# Nanobody edits at a helix and loop of the DNA ligase 4 BRCT domain

An arginine directly after a pair of prolines marked the binding site on the target, the BRCT domain of DNA ligase 4 from Candida glabrata. Its loop lay beside a helix bearing both basic and hydrophobic side chains. All structures and binding effects described here were predicted by computation, and none was measured.

Target sequence: VPHFLFHGRIVFLLSDNNNIQKESFMVDAYGGKVTNELSSANLVIVVGAVTQRRINDIRKQISSEVIKQDHPPRIPDMVSEGWLYDCIKQNTQVAEDNYRL

Starting nanobody sequence: QVQLQESGGGLVQAGGSLRLSCAASGQTSNIYFMGWFRQAPGKEREFVALIFLRGDFTYYADSVQGRFTISRDNAETTVYLQMNSLKPEDTAVYYCAAWSPNPGDPRELDRYWGQGTQVTVSS

The predicted pose of the binder on its target:
């Protein structure tokens, strides 16, 4: 099993019920890093059902930082957990496009 | 490279309405956000409204919440600012802004500005 599959990925796991232990382990086991800080993340993985209100709150947080800067950080993509599972199944980083929320 | 062209500014009485337009041209397929700022004489440029073009999300300054609505044309990269219940303190040059990925560093966005359009609200 490649231990570098997610090398360079700094992942924020977004969940409404905090049931993220499996996904956190998967990211870590395959060379990624899980962060509790949205501002540190370069990818958001949505785990399970997450309300539109919660997604909107994340976007509001990002937007409030974007408007302050001429060169803000690129926004982390937000993808469904299926991306994580399919990357591992296929032993490669699959395209995010089909999982983008 | 993104170019922005505002239109729709003018003179209006307090309580009235105006609709501003901002058309984007150039490399527009990667634009993440578009929005509006304004600058009154002697003041700093301030945020008005933002729309996220890769989803369905809008964000407003407190001073315009409920009175202004930002929207977009799905067919073109054009955003609109519908300004209702206008007040004299809304008088300013309104600038369109857009953010798209920096071609030299894809971890950053660059902000582009339009030339501005004057909105004057008389009492």
């Amino acid at each position: 099993v490649p231990h570098f599959l997610f090398h360079g990925r700094i992942v924020f796991l977004l969940s409404d019920n905090n049931n993220i232990q499996k996904e956190s382990f998967m990211v870590d086991a395959y060379g990624g890093k899980v962060t509790n800080e949205l501002s540190s993340a370069n990818l958001v993985i949505v785990v399970g059902a997450v309300t539109q209100r919660r997604i909107n709150d994340i976007r509001k947080q990002i937007s409030s930082e974007v408007i302050k800067q001429d060169h803000p950080p690129r926004i982390p993509d937000m993808v469904s957990e299926g991306w994580l599972y399919d990357c591992i199944k296929q032993n490669t980083q699959v395209a995010e496009d089909n999982y983008r929320l | 490279q993104v170019q922005l062209q505002e239109s729709g500014g003018g003179l209006v009485q307090a309580g009235g309405s105006l609709r501003l337009s901002c058309a984007a041209s150039g490399q527009t397929s990667n634009i993440y956000f578009m929005g509006w700022f304004r600058q009154a004489p002697g003041k700093e440029r301030e945020f008005v409204a933002l729309i996220f073009l890769r989803g369905d999300f809008t964000y407003y300054a407190d001073s315009v919440q409920g009175r202004f609505t930002i929207s977009r044309d799905n067919a073109e990269t054009t955003v609109y600012l519908q300004m209702n219940s206008l007040k004299p303190e809304d008088t300013a040059v309104y600038y369109c802004a857009a953010w798209s990925p920096n071609p030299g560093d894809p971890r950053e966005l660059d902000r582009y500005w339009g030339q501005g359009t004057q909105v004057t609200v008389s009492s």

Residues are numbered sequentially along each chain, without an antibody numbering scheme. Each round edited the nanobody and compared the variant with the reference, meaning the best design up to that point.

## CDR2 against the target helix

Round 1 tested L50->H, and predicted affinity fell sharply. In the starting design, this CDR2 leucine lay against S63 and I67 of the target helix. The histidine variant could not be placed reliably on the target. A polar ring was probably a poor partner for the hydrocarbon side chain of I67.

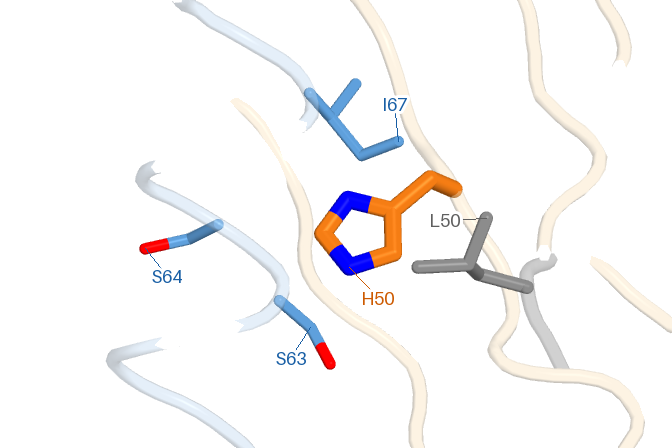
L50->H near target S63, S64 and I67, with the old side chain gray, the new one orange and target residues blue. In every panel, a dashed line is a polar contact in that particular model; the text counts only contacts that most of the models share.

In round 2, L50->M was predicted to be very harmful, and the binding mode was again uncertain. Methionine is hydrophobic like leucine, but longer, unbranched and more flexible. The result suggested that the space beside target S63 and I67 selected for shape as well as hydrophobicity.

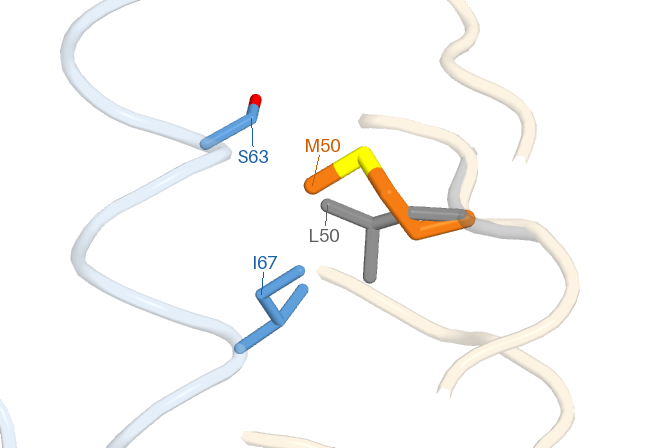
L50->M near target S63 and I67, with the variant overlaid on the earlier pose.

## CDR3 at the proline-rich loop and the CDR2 aromatic rings

R107->T + E108->N, in round 3, left predicted affinity about unchanged. In CDR3, R107 had formed a backbone-to-backbone hydrogen bond with target R74. T107 paired with the backbone of target I75 instead and also hydrogen-bonded to R74, while position 108 remained peripheral. Binder W99 gained a bond to the target's V66 backbone, but binder Y32 lost R74 and binder Y59 lost S64. Gains and losses apparently balanced, and the starting design remained the reference.

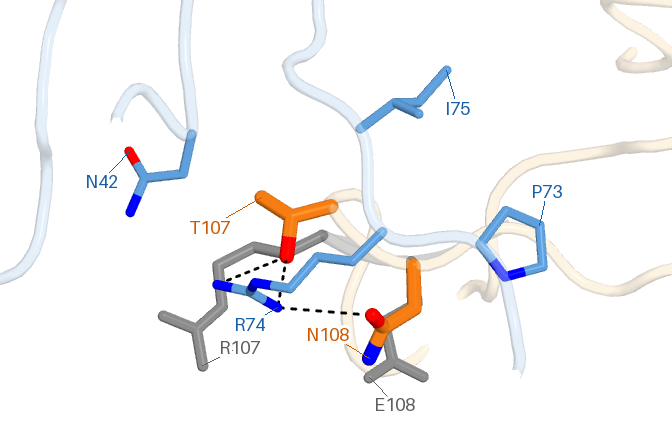
R107->T + E108->N near target N42, P73, R74 and I75, with the old binder overlaid on the new pose.

The predicted effect of F57->R in round 4 was strongly negative. This CDR2 ring had covered target N56, R59 and K60, and no dependable complex emerged without it. Phenylalanine can rest on the aliphatic stems of basic residues, whereas arginine probably brought repulsion to an already positive patch.

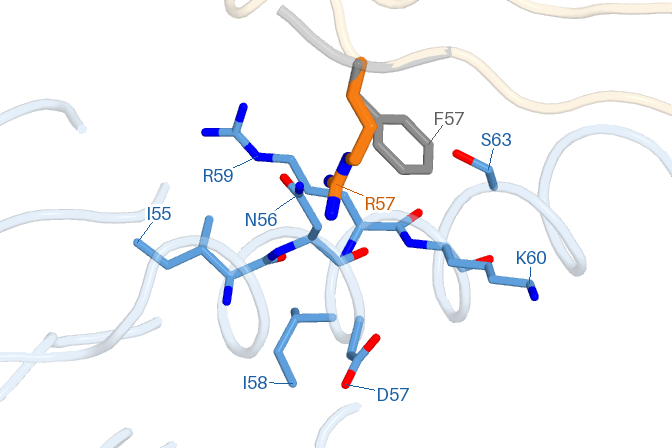
F57->R near target N56, R59 and K60, with the variant overlaid on the earlier pose.

Round 5 combined D56->N + L109->I, and predicted affinity decreased. Binder D56, in CDR2, had no steady partner. L109, in CDR3, had nestled against target P72 and R74 and hydrogen-bonded to P72 backbone to backbone. The variant's placement was uncertain. Isoleucine branches closer to the main chain and may have disturbed that fit, but removing a negative charge near a basic surface could also have contributed.

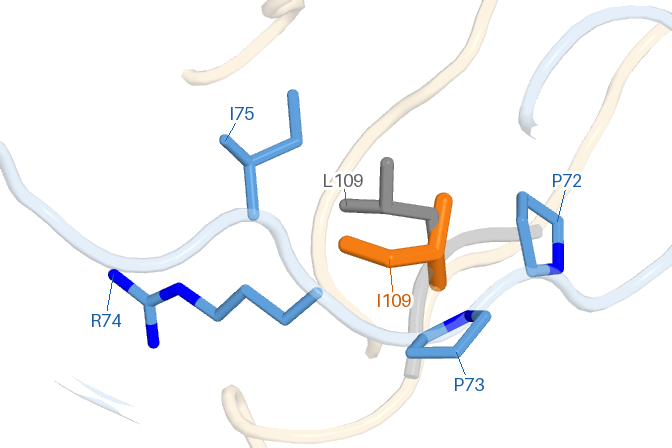
L109->I near target P72, P73, R74 and I75, with the variant overlaid on the earlier pose.

With L109->Y alone, in round 6, predicted affinity dropped steeply. No trustworthy pose replaced the leucine's contacts with target P72 and R74. Prolines make a loop stiff, so this one may have had little room for a large ring, or for any departure from leucine's shape.

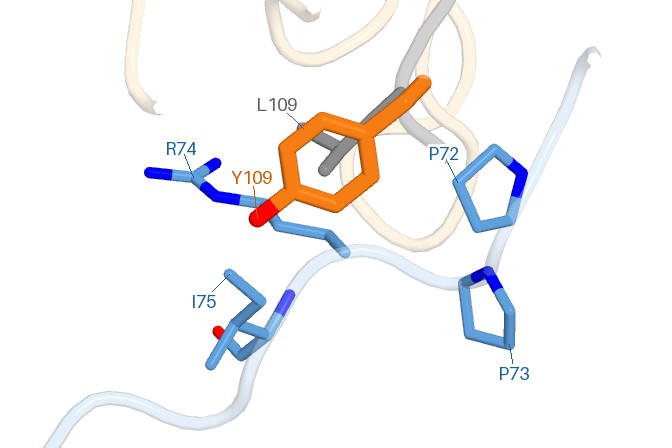
L109->Y near target P72, P73, R74 and I75, with the variant overlaid on the earlier pose.

E108->S was predicted to be harmful in round 7. Both side chains only grazed the target loop from H71 to R74, although binder W99 lost its hydrogen bond to the target's Q69 backbone. The direct contacts did not explain the decrease, which may have reflected a change in how CDR3 sat.

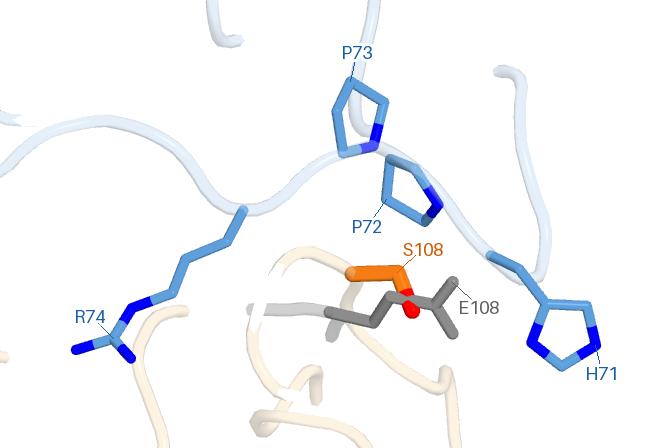
E108->S near target H71, P72, P73 and R74.

In round 8, F52->V produced a large fall in predicted affinity. The CDR2 phenylalanine had touched both target R59 on the helix and I75 in the loop, and the valine variant had no well-defined pose. Valine was presumably too short to replace the broad face of the ring.

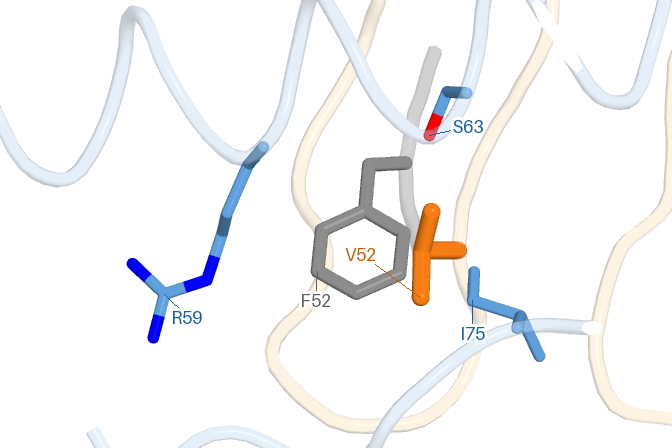
F52->V near target R59, S63 and I75.

Round 9 introduced P106->E, which was predicted to be harmless but brought no gain. The backbone of this CDR3 proline had hydrogen-bonded to target R74. Glutamate made only glancing contact with R74 and formed no salt bridge, while framework F37 picked up target I67. An opposite charge nearby was evidently not enough to create an ion pair, and the edit was not kept.

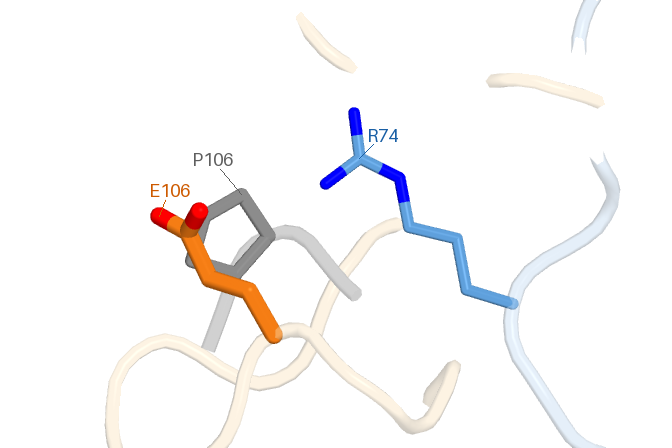
P106->E near target R74.

L50->T + E108->Q had a strongly negative predicted effect in round 10, with no reliable placement of the binder. Threonine offered target S63 and I67 a smaller, more polar surface than leucine, and glutamine removed a charge at the edge of the target loop. The earlier rounds made position 50 the likelier cause, though the two edits were not separated.

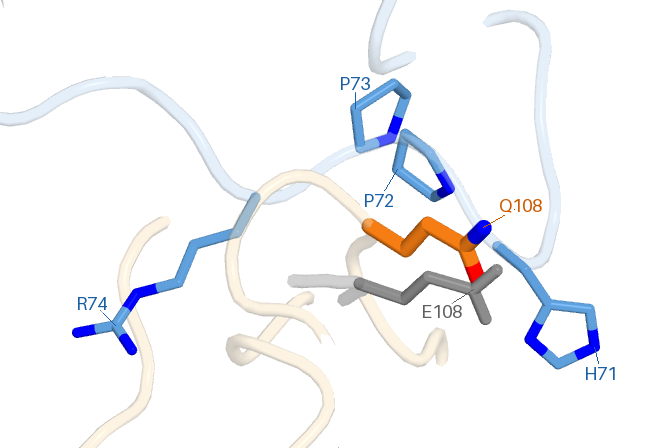
E108->Q near target H71, P72, P73 and R74, with the variant overlaid on the earlier pose.

## CDR1 between helix and loop

Round 11 tested F33->Y, and predicted affinity rose. The CDR1 phenylalanine had lain against target V66 and I75. Tyrosine kept V66 and added hydrogen bonds to target R59 and S63, as its hydroxyl allows. The pose also shifted: framework F37 met target I67 and Q69, and the backbone of framework R45 bonded to Q69, while binder Y32 left R74 and binder Y59 left S64. The gain could have come from the new bonds or from this reseating. The variant became the reference.

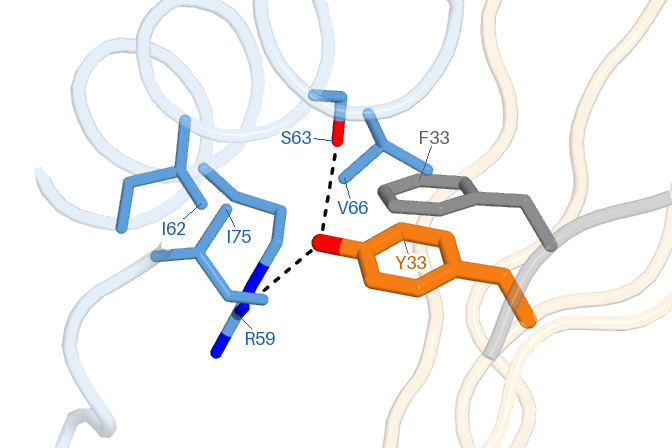
F33->Y near target R59, I62, S63, V66 and I75.

Y33->N, in round 12, was predicted to be severely harmful, and the complex could no longer be modelled with confidence. Asparagine can form hydrogen bonds, but it probably lacked both the reach to target R59 and S63 and the ring needed to cover V66.

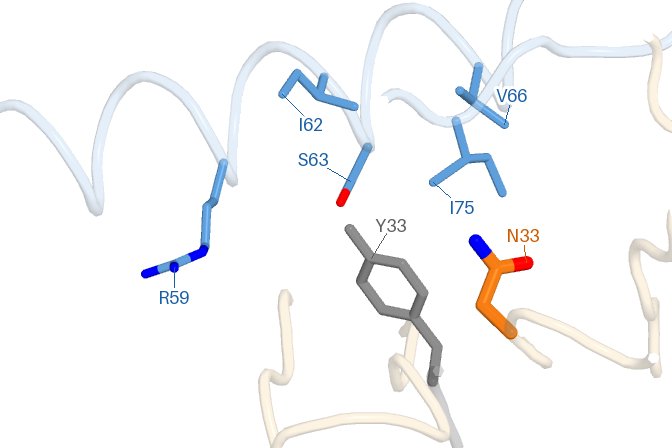
Y33->N near target R59, I62, S63, V66 and I75.

## CDR3 beside target N42 and I75

With R107->N + E108->M in round 13, predicted affinity increased. In the shifted pose, binder R107 had touched target N42 and paired with the I75 backbone, but it also lay near the like charge of target R9. N107 kept those contacts, removed the charge and added hydrogen bonds to the backbones of N42 and I75, a role that suits a short amide. M108 stayed against target P72 and R74 but gave up glutamate's salt bridge to R74, and binder Y33 lost its bond to S63. Both edits entered the reference.

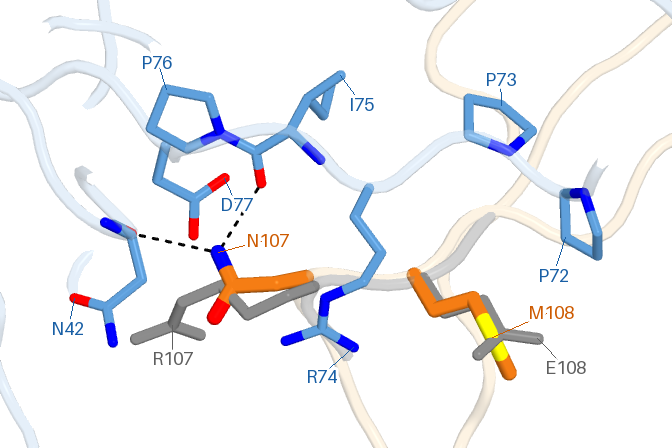
R107->N + E108->M near target N42, P72, R74 and I75.

Round 14 applied N107->R, and predicted affinity fell a long way. The bonds to target N42 and I75 gave way to a backbone pairing with R74 as the pose moved. Some contacts of the starting design returned, but binder F37 lost target I67 and Q69, and binder Y33 lost R59. Because M108 was retained, this round showed that N107 mattered in this background. It did not establish any benefit from the methionine.

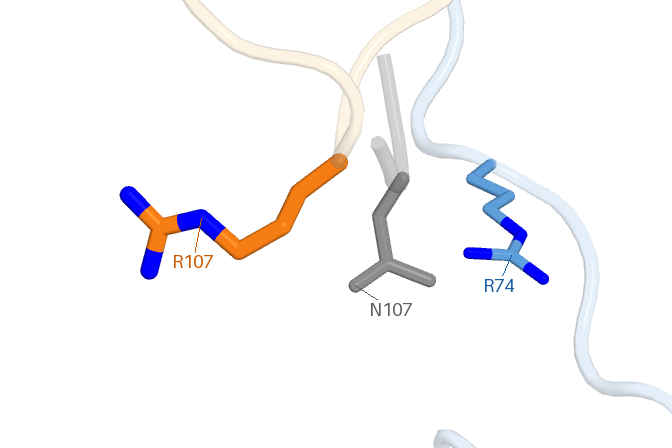
N107->R near target R74, with the old binder overlaid on the new pose.

## The surface around target R59 and R100

The predicted effect of F52->L in round 15 was large and negative. Phenylalanine had rested on target R59, which leucine scarcely reached. Binder Y33 lost its bond to R59, and framework F37 and R45 lost target Q69, despite new contacts from binder Y32, Y59 and W99. Together with the valine result, this suggested a need for a flat aromatic face against the arginine.

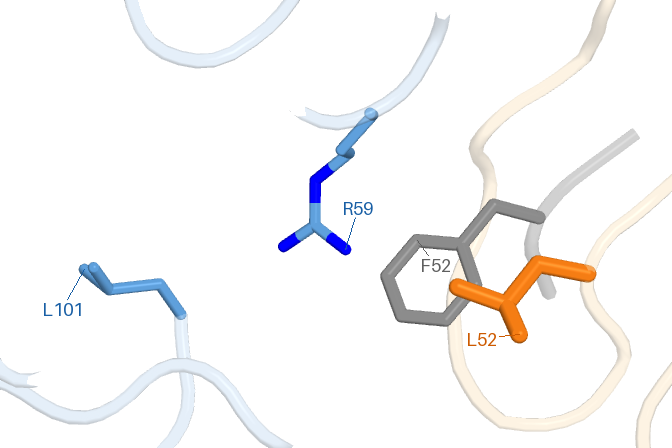
F52->L near target R59 and L101.

In round 16, Y33->F made little difference to predicted affinity. The ring still covered target V66, although the hydrogen bond to R59 disappeared and binder L50 lost contact with I67. The hydroxyl that had helped in round 11 thus seemed dispensable once CDR3 had changed. The reference kept Y33.

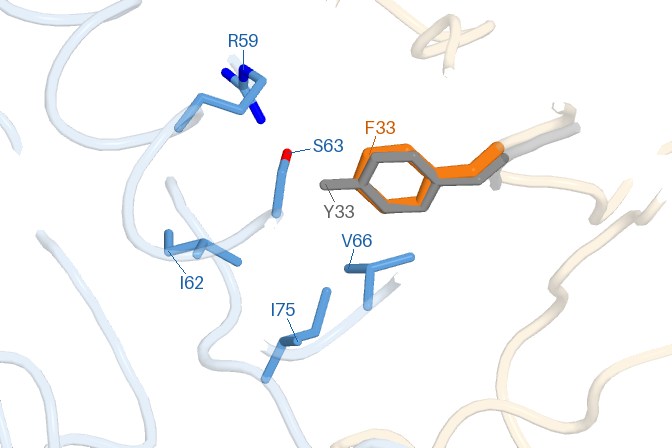
Y33->F near target R59, I62, S63, V66 and I75.

F52->D + Y59->K, in round 17, was predicted to be highly harmful, and the pose was unresolved. The edits removed two CDR2 rings, F52 from target R59 and Y59 from target K60 and S63. Aspartate offered a complementary charge without the aromatic surface, and lysine may have been repelled by K60. Their separate contributions were unknown.

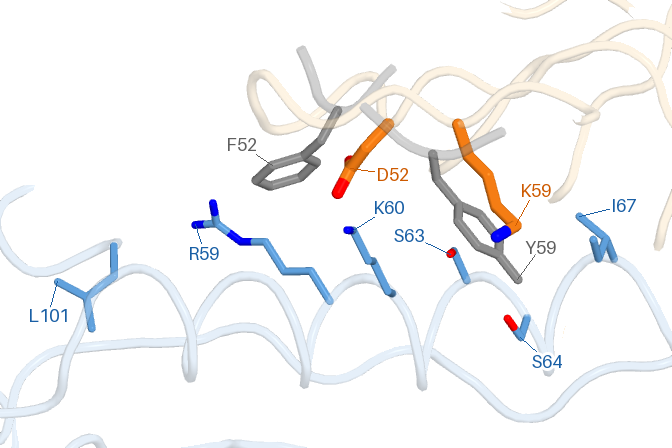
F52->D + Y59->K near target R59, K60, S63 and S64.

Round 18 tested G55->D, and the predicted effect was positive. This CDR2 glycine had made no stable contact, whereas aspartate lay against target R59 and formed a salt bridge with it. Binder R54 gained contact with target L101 and binder Y59 regained S64, although Y33 lost its bond to R59. The acid probably helped because it paired with the arginine while leaving the surrounding rings in place. This variant became the reference.

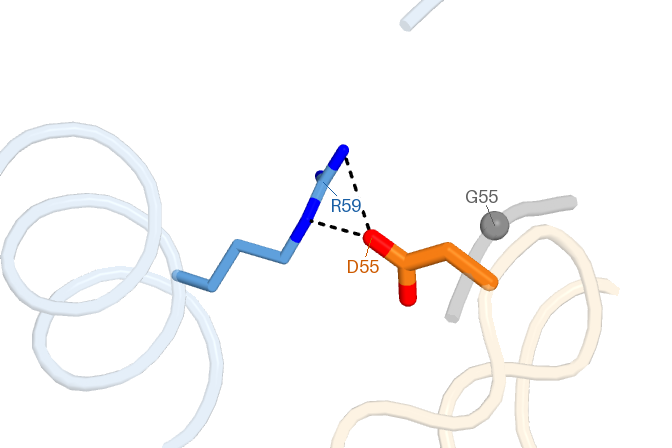
G55->D near target R59.

Y32->R + L53->I was predicted to be neutral in round 19. In CDR1, Y32 had only brushed target R100. The arginine formed a salt bridge with target D77 but also approached the positive R100, so attraction and repulsion may have cancelled. Position 53, in CDR2, had no steady contact before or after. Neither edit was kept.

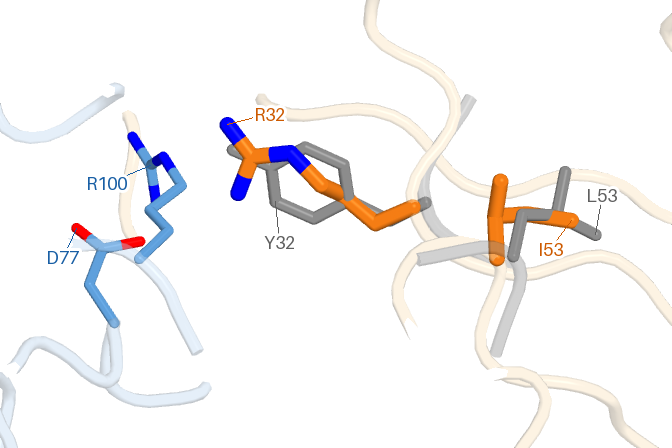
Y32->R + L53->I near target D77 and R100.

## The interface as a whole

The best design was the reference from round 18, carrying F33->Y + G55->D + R107->N + E108->M. Its predicted affinity was far higher than that of the starting design, and its interface was modelled with confidence.

Final nanobody sequence: QVQLQESGGGLVQAGGSLRLSCAASGQTSNIYYMGWFRQAPGKEREFVALIFLRDDFTYYADSVQGRFTISRDNAETTVYLQMNSLKPEDTAVYYCAAWSPNPGDPNMLDRYWGQGTQVTVSS

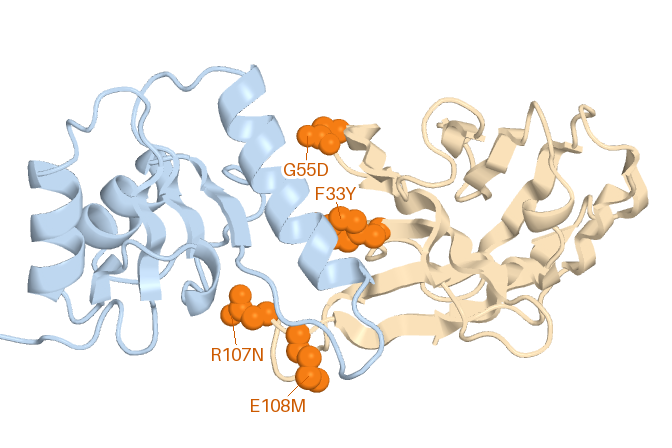
The final complex, with the target pale blue, the binder pale orange and side chains that differ from the start as orange spheres.

On the target helix, the predictions favored aromatic cover: binder F52 and F57 against R59, Y59 against K60, S63 and S64, and tyrosine or phenylalanine at position 33 against V66. Leucine was preferred at binder position 50, beside target S63, V66 and I67, with framework F37 and F47 also covering I67. An aspartate at binder position 55 complemented target R59.

Along the proline-rich loop, the predictions favored leucine at binder position 109, against target P73 and I75, and asparagine at 107 to bond with the backbones of N42 and I75. Binder W99 and R111 also bonded to the target backbone, and D105 paired with R74, though these three were never edited. Position 106 tolerated change, whereas serine at 108 was disfavored.

The predictions argued against replacing the rings at binder positions 33, 52 and 57 with smaller or charged side chains, reshaping the leucines at 50 and 109, or placing arginine at 107. On this basic surface, they favored an acid that reached its partner without displacing an aromatic contact.